# Antibody Fv design against Cas2

The target is the CRISPR-associated endoribonuclease Cas2 from a Planctomycetaceae bacterium.

Target sequence (residues written without a prefix): MSVWIAAYDIADDKRRSRVASVLLRLGQRIQDSVFVLHLEPEDLPALRLELGAELARDDLFDLYPVDQRGHRSQWRWQRPIDEYNPVIDLD

Starting Fv (heavy chain H: and light chain L:, each numbered sequentially): VH: EVQLQQSGAELVKPGASVKLSCTASGFTSTDYFLHWVKQRPEQGLEWIGRIIFGYGVTKYDPKFQGKATITADTSSNAAYLQLSSLTSEDTAVYFCARLEPKYNYWGQGTLVTVSS VL: DIVLTQSPASLAVSLGQRATISCRASESYDDSGAEFMHWYQQKPGQPPKLLIYRADTLESGIPTRFSGSGSRTDFTLTINPVEADDVATYYCQQNDILSSAFGGGTKLEIK

Folding the sequences together gives this model.
């Protein structure tokens, strides 16, 4: 299972919502337009095919792998959380 | 015109294997998801698995691991479902389909009858 | 693995009345679940026919008396008014890039 960061800039509300739905199936939202994904390498063609059906020419989408060294070095600043709603650890 | 044309009905003996075909025509893309779905007589639909046509990458429902093998041949625009070690539980209609909202197309189904 | 539970298994409705079919998913996709839920109609001897996709969007050529709603884990197909041509089995489906599943089906009959 590989860790990936996905980030996008999609102006159209419907296309943006559909892309987010695909990414939520594969991981967690960490910023409004940024997700951490957990993928098997063989799932990359499926993801690219699904996104290709949704993305338009002017949309931006980036996908970056995060190796173990990069993952161990991550740093996060999160909004305050109620004591009954713990922070979700993304690793 | 977009079509998924399936091979003809099969009558086979227990323990044998069968290979069903599904030929696509009228599609403009060479890369798409192609699914196989089983339906036993008077029963519901069961998803078998899918292949990404063009890439050859497959996913299967765990119930069909070891029973079903999905392959594709991009040069003939055909996908195949092979069923092994046939039993009476394999008697069913088998559909190939694209299941995307914008590309929802079903083949006509192929009846496989397993009888002694 | 997502399991879809449809209810009821069969339903008898008078012509002109409302039919309601329920589908519950074993897992939630938060507010994204609707994007992966679809409804099909199947008549004997025919392949399934798409009615509703992404929970609430009517497929081209499908009469407006069919409608879908729901979110997260609970989804509903409504037929109002029921006509004789609606005698069929109805299936919900979850379909995403990792897997697919169908509900057990609901047979609709005219009483």
């Amino acid at each position: 299972m590989s860790v990936w960061i996905a980030a996008y800039d999609i102006a159209d509300d419907k296309r943006r919502s559909r892309v987010a739905s695909v990414l939520l199936r594969l991981g967690q939202r960490i910023q409004d337009s940024v997700f951490v994904l957990h993928l098997e390498p063989e799932d990359l063609p499926a993801l690219r095919l699904e996104l290709g059906a949704e993305l338009a020419r002017d949309d931006l989408f980036d996908l970056y792998p995060v190796d173990q060294r990069g993952h161990r070095s991550q740093w996060r600043w999160q909004r305050p959380i109620d004591e009954y709603n713990p922070v979700i650890d993304l690793d | 015109e977009v079509q998924l044309q399936q091979s003809g009905a099969e009558l086979v003996k227990p323990g044998a294997s069968v290979k069903l075909s599904c030929t696509a025509s009228g599609f403009t893309s060479t890369d798409y998801f192609l699914h196989w779905v089983k339906q036993r007589p008077e029963q519901g639909l069961e998803w078998i698995g899918r292949i990404i046509f063009g890439y050859g990458v497959t996913k299967y429902d765990p119930k069909f691991q070891g029973k079903a093998t999905i392959t594709a041949d991009t040069s003939s625009n055909a996908a195949y479902l092979q069923l092994s070690s046939l039993t009476s539980e394999d008697t069913a209609v088998y559909f190939c389909a694209r299941l995307e909202p914008k590309y929802n197309y079903w083949g006509q189904g192929t009846l496989v009858t397993v009888s002694s | 693995d997502i399991v879809l539970t449809q209810s009821p298994a069969s339903l008898a409705v008078s012509l002109g009345q409302r039919a309601t079919i329920s589908c519950r998913a074993s897992e939630s996709y938060d507010d994204s679940g609707a994007e992966f839920m679809h409804w099909y109609q199947q008549k004997p001897g025919q392949p399934p026919k798409l009615l509703i996709y992404r929970a609430d969007t009517l497929e081209s050529g499908i009469p407006t008396r069919f409608s879908g709603s729901g979110s997260r884990t609970d989804f509903t197909l409504t037929i109002n008014p029921v006509e004789a041509d609606d005698v069929a089995t109805y299936y919900c489906q979850q379909n995403d890039i990792l897997s697919s599943a169908f509900g057990g089906g609901t047979k609709l009959e005219i009483k």

All structures and binding effects described here are computed predictions, not measurements.

## H:F33A+H:K59R

The first candidate, H:F33A+H:K59R, is a predicted regression from the starting design, which remains the incumbent. In CDR-H1, H:Phe33 rests against Ala46 and Leu49, whereas alanine only grazes Leu49. In CDR-H2, arginine preserves the salt bridge from H:Lys59 to Asp43. H:Ile52 shifts from Pro45 toward Leu49, and L:Leu98 leaves Arg25. The missing aromatic ring is the likelier cause, though neither mutation is tested alone.

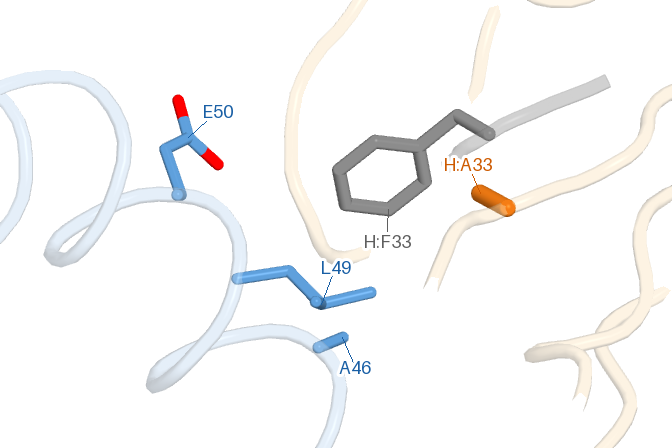
H:F33A beside Ala46, Leu49 and Glu50, with the old side chain gray, the new one orange and the target's residues blue. The close-ups each come from a single predicted structure, whose polar contacts are dashed; the text goes by what most predictions agree on, which may be fewer bonds.

## H:D31S+H:Y55G

H:D31S+H:Y55G is thought to leave the Fv about as able to bind Cas2, and the incumbent stays. H:Asp31 and its serine replacement both just brush Leu49. Glycine gives up the contact between H:Tyr55 and Pro45, but H:Val57 picks up Pro45 and H:Ile52 reaches Leu49. These CDR-H2 neighbours may compensate for the tyrosine.

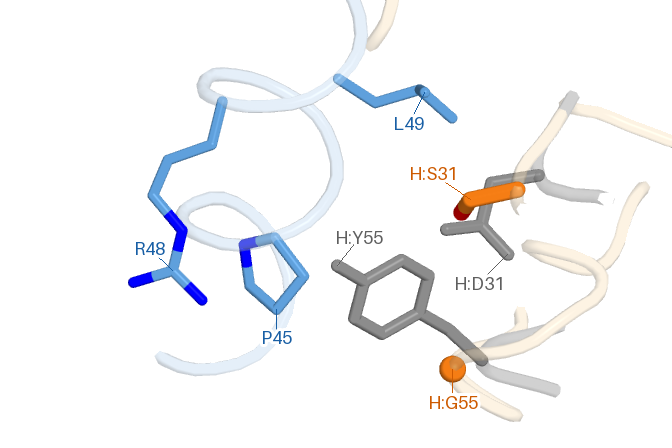
H:Y55G and H:D31S with Pro45, Arg48 and Leu49.

## L:Y29R+L:S99D

The affinity of L:Y29R+L:S99D is estimated to be close to the incumbent's, and the pair is not kept. Like L:Tyr29 in CDR-L1, the new arginine lies against Arg25, but it brings a like charge. In CDR-L3, aspartate turns the marginal contact of L:Ser99 with Arg25 into a salt bridge. Repulsion and attraction may cancel. Elsewhere, L:Asp30 gains a hydrogen bond to Ser21 and L:Ile97 loses Glu50.

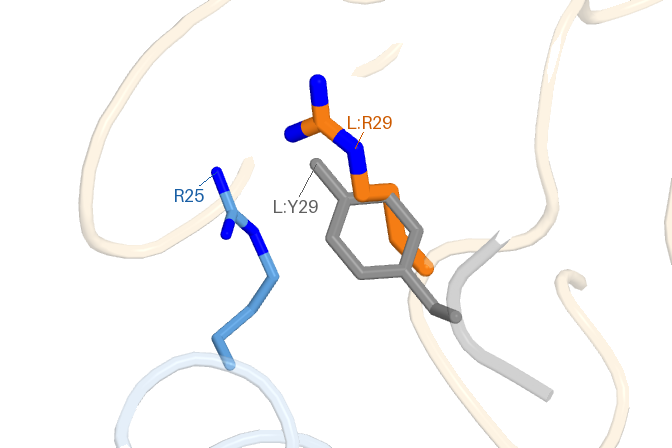
L:Y29R next to Arg25.

## L:A34D+L:L98F

L:A34D+L:L98F is a predicted step back from the incumbent. Neither L:Ala34 nor the aspartate holds a steady contact with Cas2. L:Leu98 lies against Arg25 and Leu26, while phenylalanine keeps Leu26 and trades Arg25 for Asp43. H:Val57 also loses Glu42. The bulkier ring may fit poorly, but the contacts do not settle which mutation is responsible.

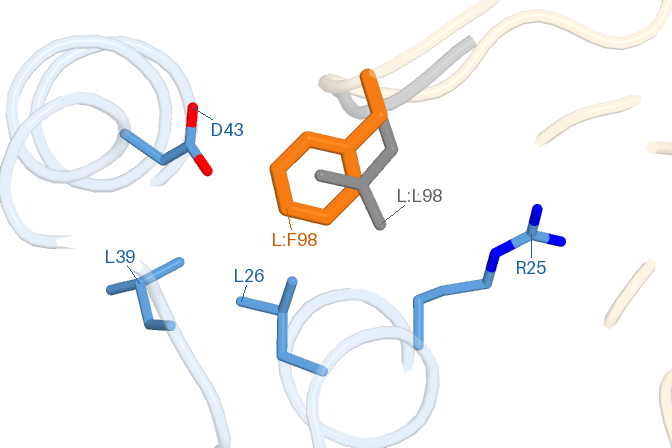
L:L98F among Arg25, Leu26, Leu39 and Asp43.

## H:F33Q+H:I52L

H:F33Q+H:I52L is expected to leave the Fv less able to bind than the incumbent. Leucine reproduces the contacts of H:Ile52 with Pro45 and Ala46. Glutamine, unlike H:Phe33, misses Leu49 and hardly reaches Ala46. A flexible polar side chain is probably a poor cover for this nonpolar stretch of helix.

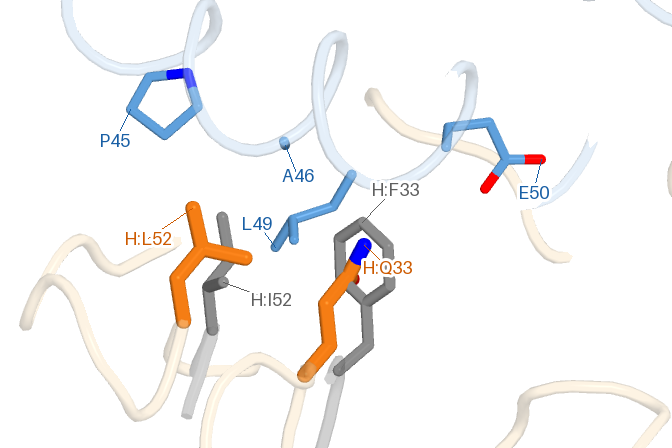
H:I52L and H:F33Q with Pro45, Ala46, Leu49 and Glu50.

## L:R54W+L:Q94D

L:R54W+L:Q94D has a higher estimated affinity than the incumbent and takes its place. In CDR-L2, L:Arg54 forms a salt bridge with Glu54 but presses its positive charge against Arg18. Tryptophan sacrifices the bridge and offers Arg18 a neutral aromatic face. In CDR-L3, L:Gln94 has no stable target contact, whereas aspartate pairs with Arg25.

Both mutations plausibly suit this arginine-rich helix, and their effects cannot be separated. L:Glu35 also gains a hydrogen bond to Ser21, while H:Val57 loosens from Glu42, and L:Asp96 and L:Leu98 lose packing against Arg25.

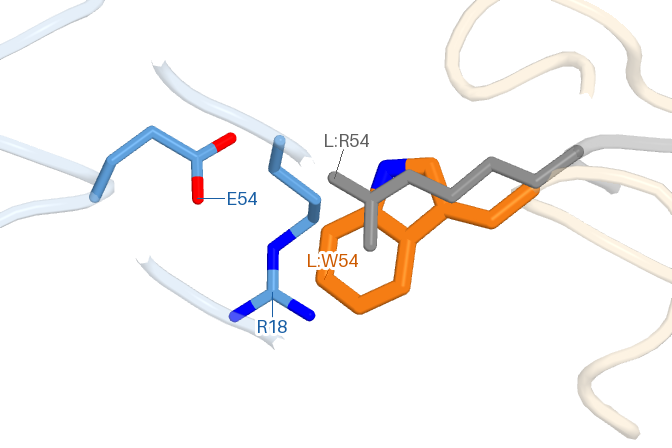
L:R54W with Arg18 and Glu54.

## H:Y32R+H:F33L

H:Y32R+H:F33L is a large predicted regression, so the incumbent stands. Beforehand, H:Tyr32 skims Leu49 and H:Phe33 covers Ala46 and Leu49. The mutant cannot be placed reliably on Cas2, leaving no new contacts to interpret. The smaller side chain at H:33, the added charge at H:32, or both could be responsible.

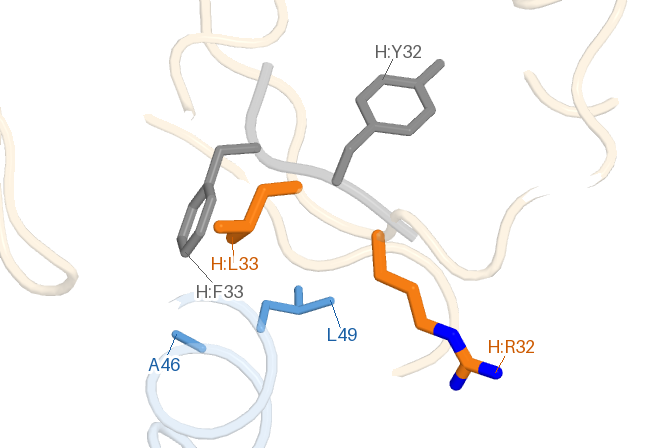
H:F33L and H:Y32R with Ala46 and Leu49.

## L:D30N+L:E35D

L:D30N+L:E35D is thought to make the Fv better able to bind, and it becomes the incumbent. L:Asp30 lightly touches Ser21 and Leu24, while asparagine brushes only Leu24. Shortening L:Glu35 to aspartate drops a hydrogen bond to Ser17 but preserves the one to Ser21, along with packing against Arg18 and Ser21. These contacts do not explain the gain. A shorter acid has less flexibility to lose on binding, which might contribute.

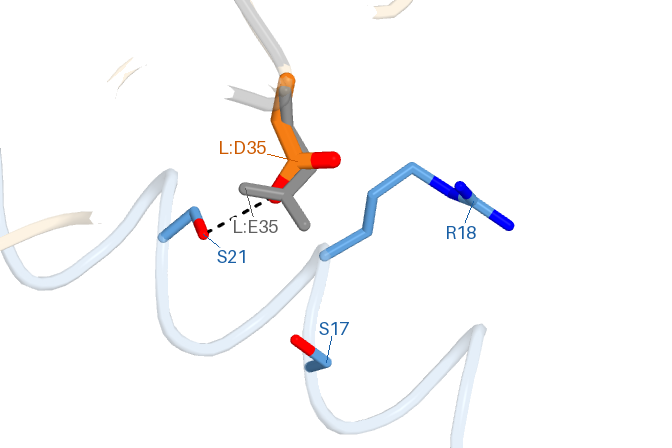
L:E35D with Ser17, Arg18 and Ser21.

## H:K102M

The affinity of H:K102M is estimated to be lower than the incumbent's. Neither H:Lys102 nor methionine makes lasting contact with Cas2 from this CDR-H3 position, so the contacts offer no explanation. An indirect effect on loop shape or charge is possible.

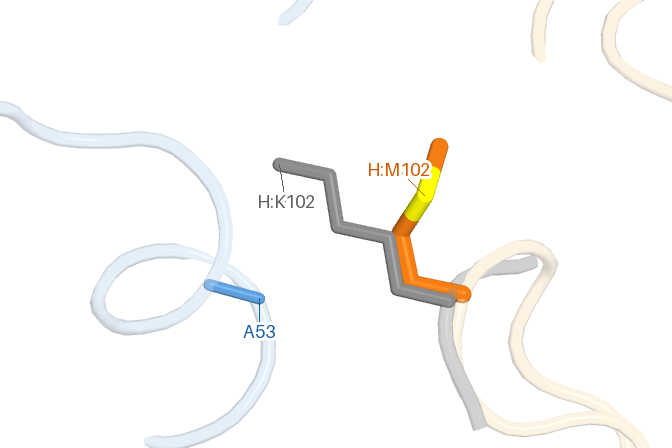
H:K102M shown with Ala53.

## L:D96F

L:D96F is a predicted improvement and is carried forward. In CDR-L3, L:Asp96 lies against Arg25 and forms a salt bridge with it. Phenylalanine loses the bridge but spreads across Val22, Arg25 and Leu26, while L:Ile97 withdraws from Leu26. Burying this hydrophobic patch appears to be worth more than the ion pair, perhaps because L:Asp94 already supplies Arg25 with a countercharge.

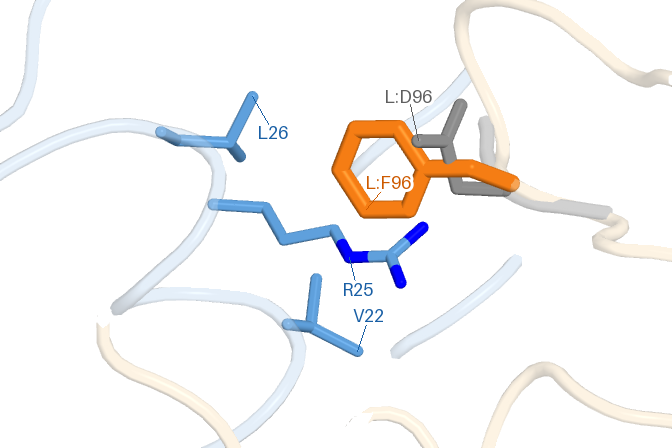
L:D96F against Val22, Arg25 and Leu26.

## H:V57I

H:V57I is expected to leave binding about where it is, and valine is retained. H:Val57 has only a glancing contact with Glu42, whereas the longer isoleucine settles against Pro45. H:Ile52 and H:Tyr55 already reach that proline, so further coverage may add little.

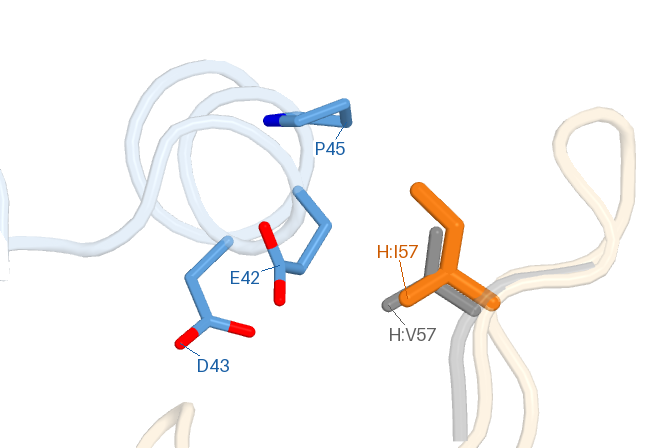
H:V57I with Glu42, Asp43 and Pro45.

## L:F96Q

The estimated affinity of L:F96Q is far below the incumbent's. Glutamine keeps the contact of L:Phe96 with Arg25 but abandons Val22 and Leu26, and the salt bridge from L:Asp94 to Arg25 disappears too. Glutamine offers neither the nonpolar surface of phenylalanine nor the charge of the original aspartate. The ring may also help hold Arg25 in position for its acidic partner.

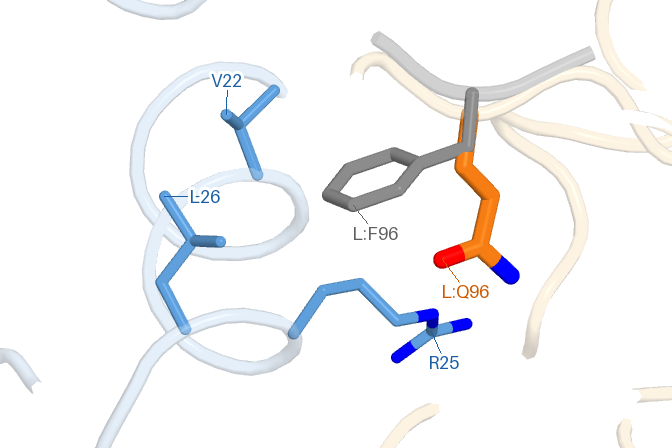
L:F96Q with Val22, Arg25 and Leu26.

## H:Y32F+L:I97G

H:Y32F+L:I97G is a large predicted regression from the incumbent. Phenylalanine, like H:Tyr32, only skims Leu49. In CDR-L3, L:Ile97 nestles against Ala46, Leu47 and Glu50, while glycine manages only a backbone hydrogen bond to Glu50. L:Phe96 gains Glu50, but L:Asp31 loses Ser21 and L:Leu98 loses Leu26. Removing the isoleucine probably does most of the damage, by leaving a gap and loosening the loop.

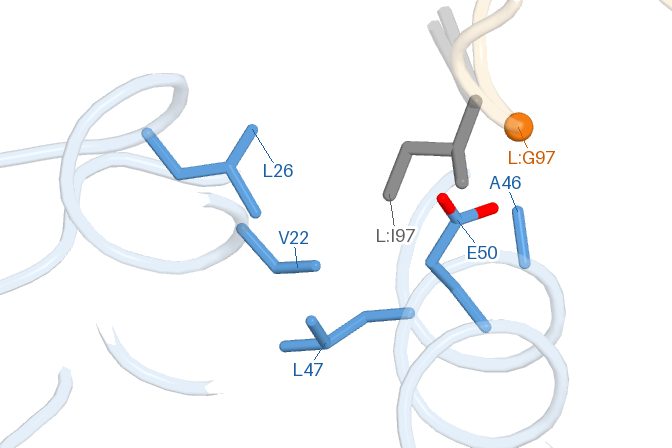
L:I97G with Val22, Leu26, Ala46, Leu47 and Glu50.

## H:F33L+L:L98P

H:F33L+L:L98P is thought to leave the Fv much less able to bind than the incumbent, where H:Phe33 meets Ala46 and Leu49, and L:Leu98 meets Leu26 and Asp43. No trustworthy bound arrangement emerges for the mutant. Proline could distort CDR-L3, and leucine may be unable to replace the ring. H:F33L appears in the other candidate that cannot be placed, but it is never tested alone.

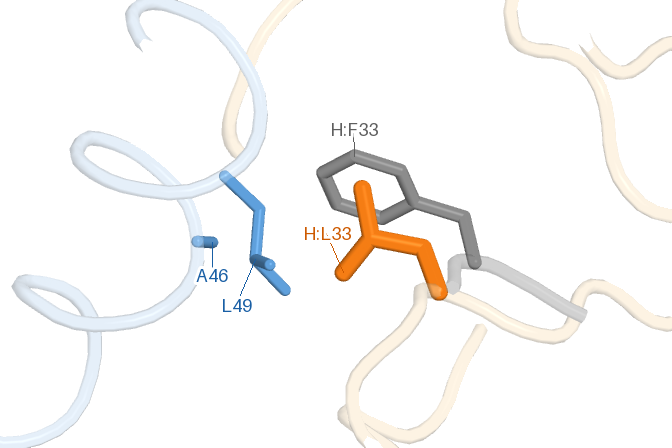
H:F33L with Ala46 and Leu49.

## H:Y32M

The affinity of H:Y32M is estimated to be close to the incumbent's, which stays unchanged. Tyrosine and methionine both make only a faint contact with Leu49. This suggests a peripheral position that needs no aromatic ring, and it supports L:I97G as the main cause of the loss with H:Y32F+L:I97G.

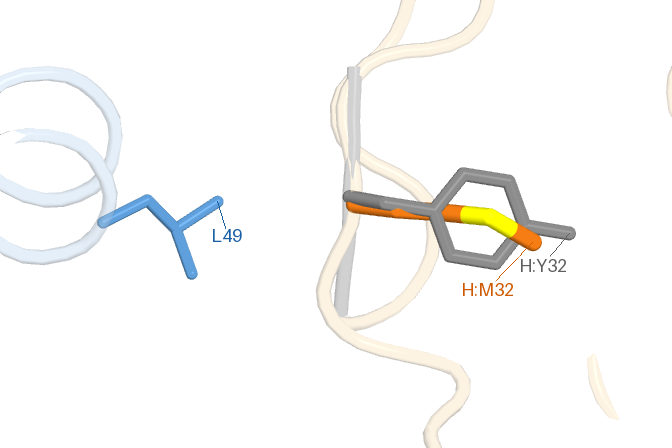
H:Y32M near Leu49.

## Final design

The best design carries L:D30N+L:E35D+L:R54W+L:Q94D+L:D96F, with the heavy chain unchanged. It is predicted to bind far better than the starting Fv, and its interface is modelled with confidence.

Final sequence: VH: EVQLQQSGAELVKPGASVKLSCTASGFTSTDYFLHWVKQRPEQGLEWIGRIIFGYGVTKYDPKFQGKATITADTSSNAAYLQLSSLTSEDTAVYFCARLEPKYNYWGQGTLVTVSS VL: DIVLTQSPASLAVSLGQRATISCRASESYNDSGADFMHWYQQKPGQPPKLLIYWADTLESGIPTRFSGSGSRTDFTLTINPVEADDVATYYCQDNFILSSAFGGGTKLEIK

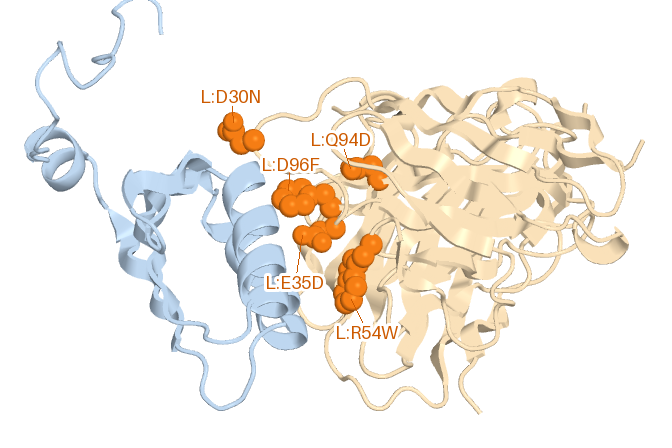
The whole final complex, with Cas2 pale blue, the Fv pale orange and the side chains that differ from the start as orange spheres.

## What Cas2 wants from a binder

The predictions favor hydrophobic side chains across the helical site. The clearest case is phenylalanine at L:96, covering Val22, Arg25 and Leu26. Beside it, L:Ile97 meets Ala46, Leu47 and Glu50, and L:Leu98 meets Leu26 and Asp43. H:Phe33 covers Ala46 and Leu49, and every candidate that replaces it fares worse, though always with a second mutation. H:Ile52 adds nonpolar contact with Pro45 and Ala46.

Around this core, the models favor acids and aromatics facing the target's arginines. L:Asp31 and L:Asp94 form salt bridges with Arg25, L:Phe36 lies over Ser21, Val22 and Arg25, L:Trp54 rests on Arg18, and L:Asp35 hydrogen-bonds to Ser21. The acidic Asp43 takes a basic partner, H:Lys59. Positions H:31, H:32, H:55 and H:57 appear more forgiving, although arginine at H:32 remains suspect.

The predictions argue against glutamine at L:96 and against losing H:Lys102 to methionine. With less certainty, they disfavor smaller or polar residues at H:33, glycine at L:97, proline or phenylalanine at L:98, and positive charge beside Arg18.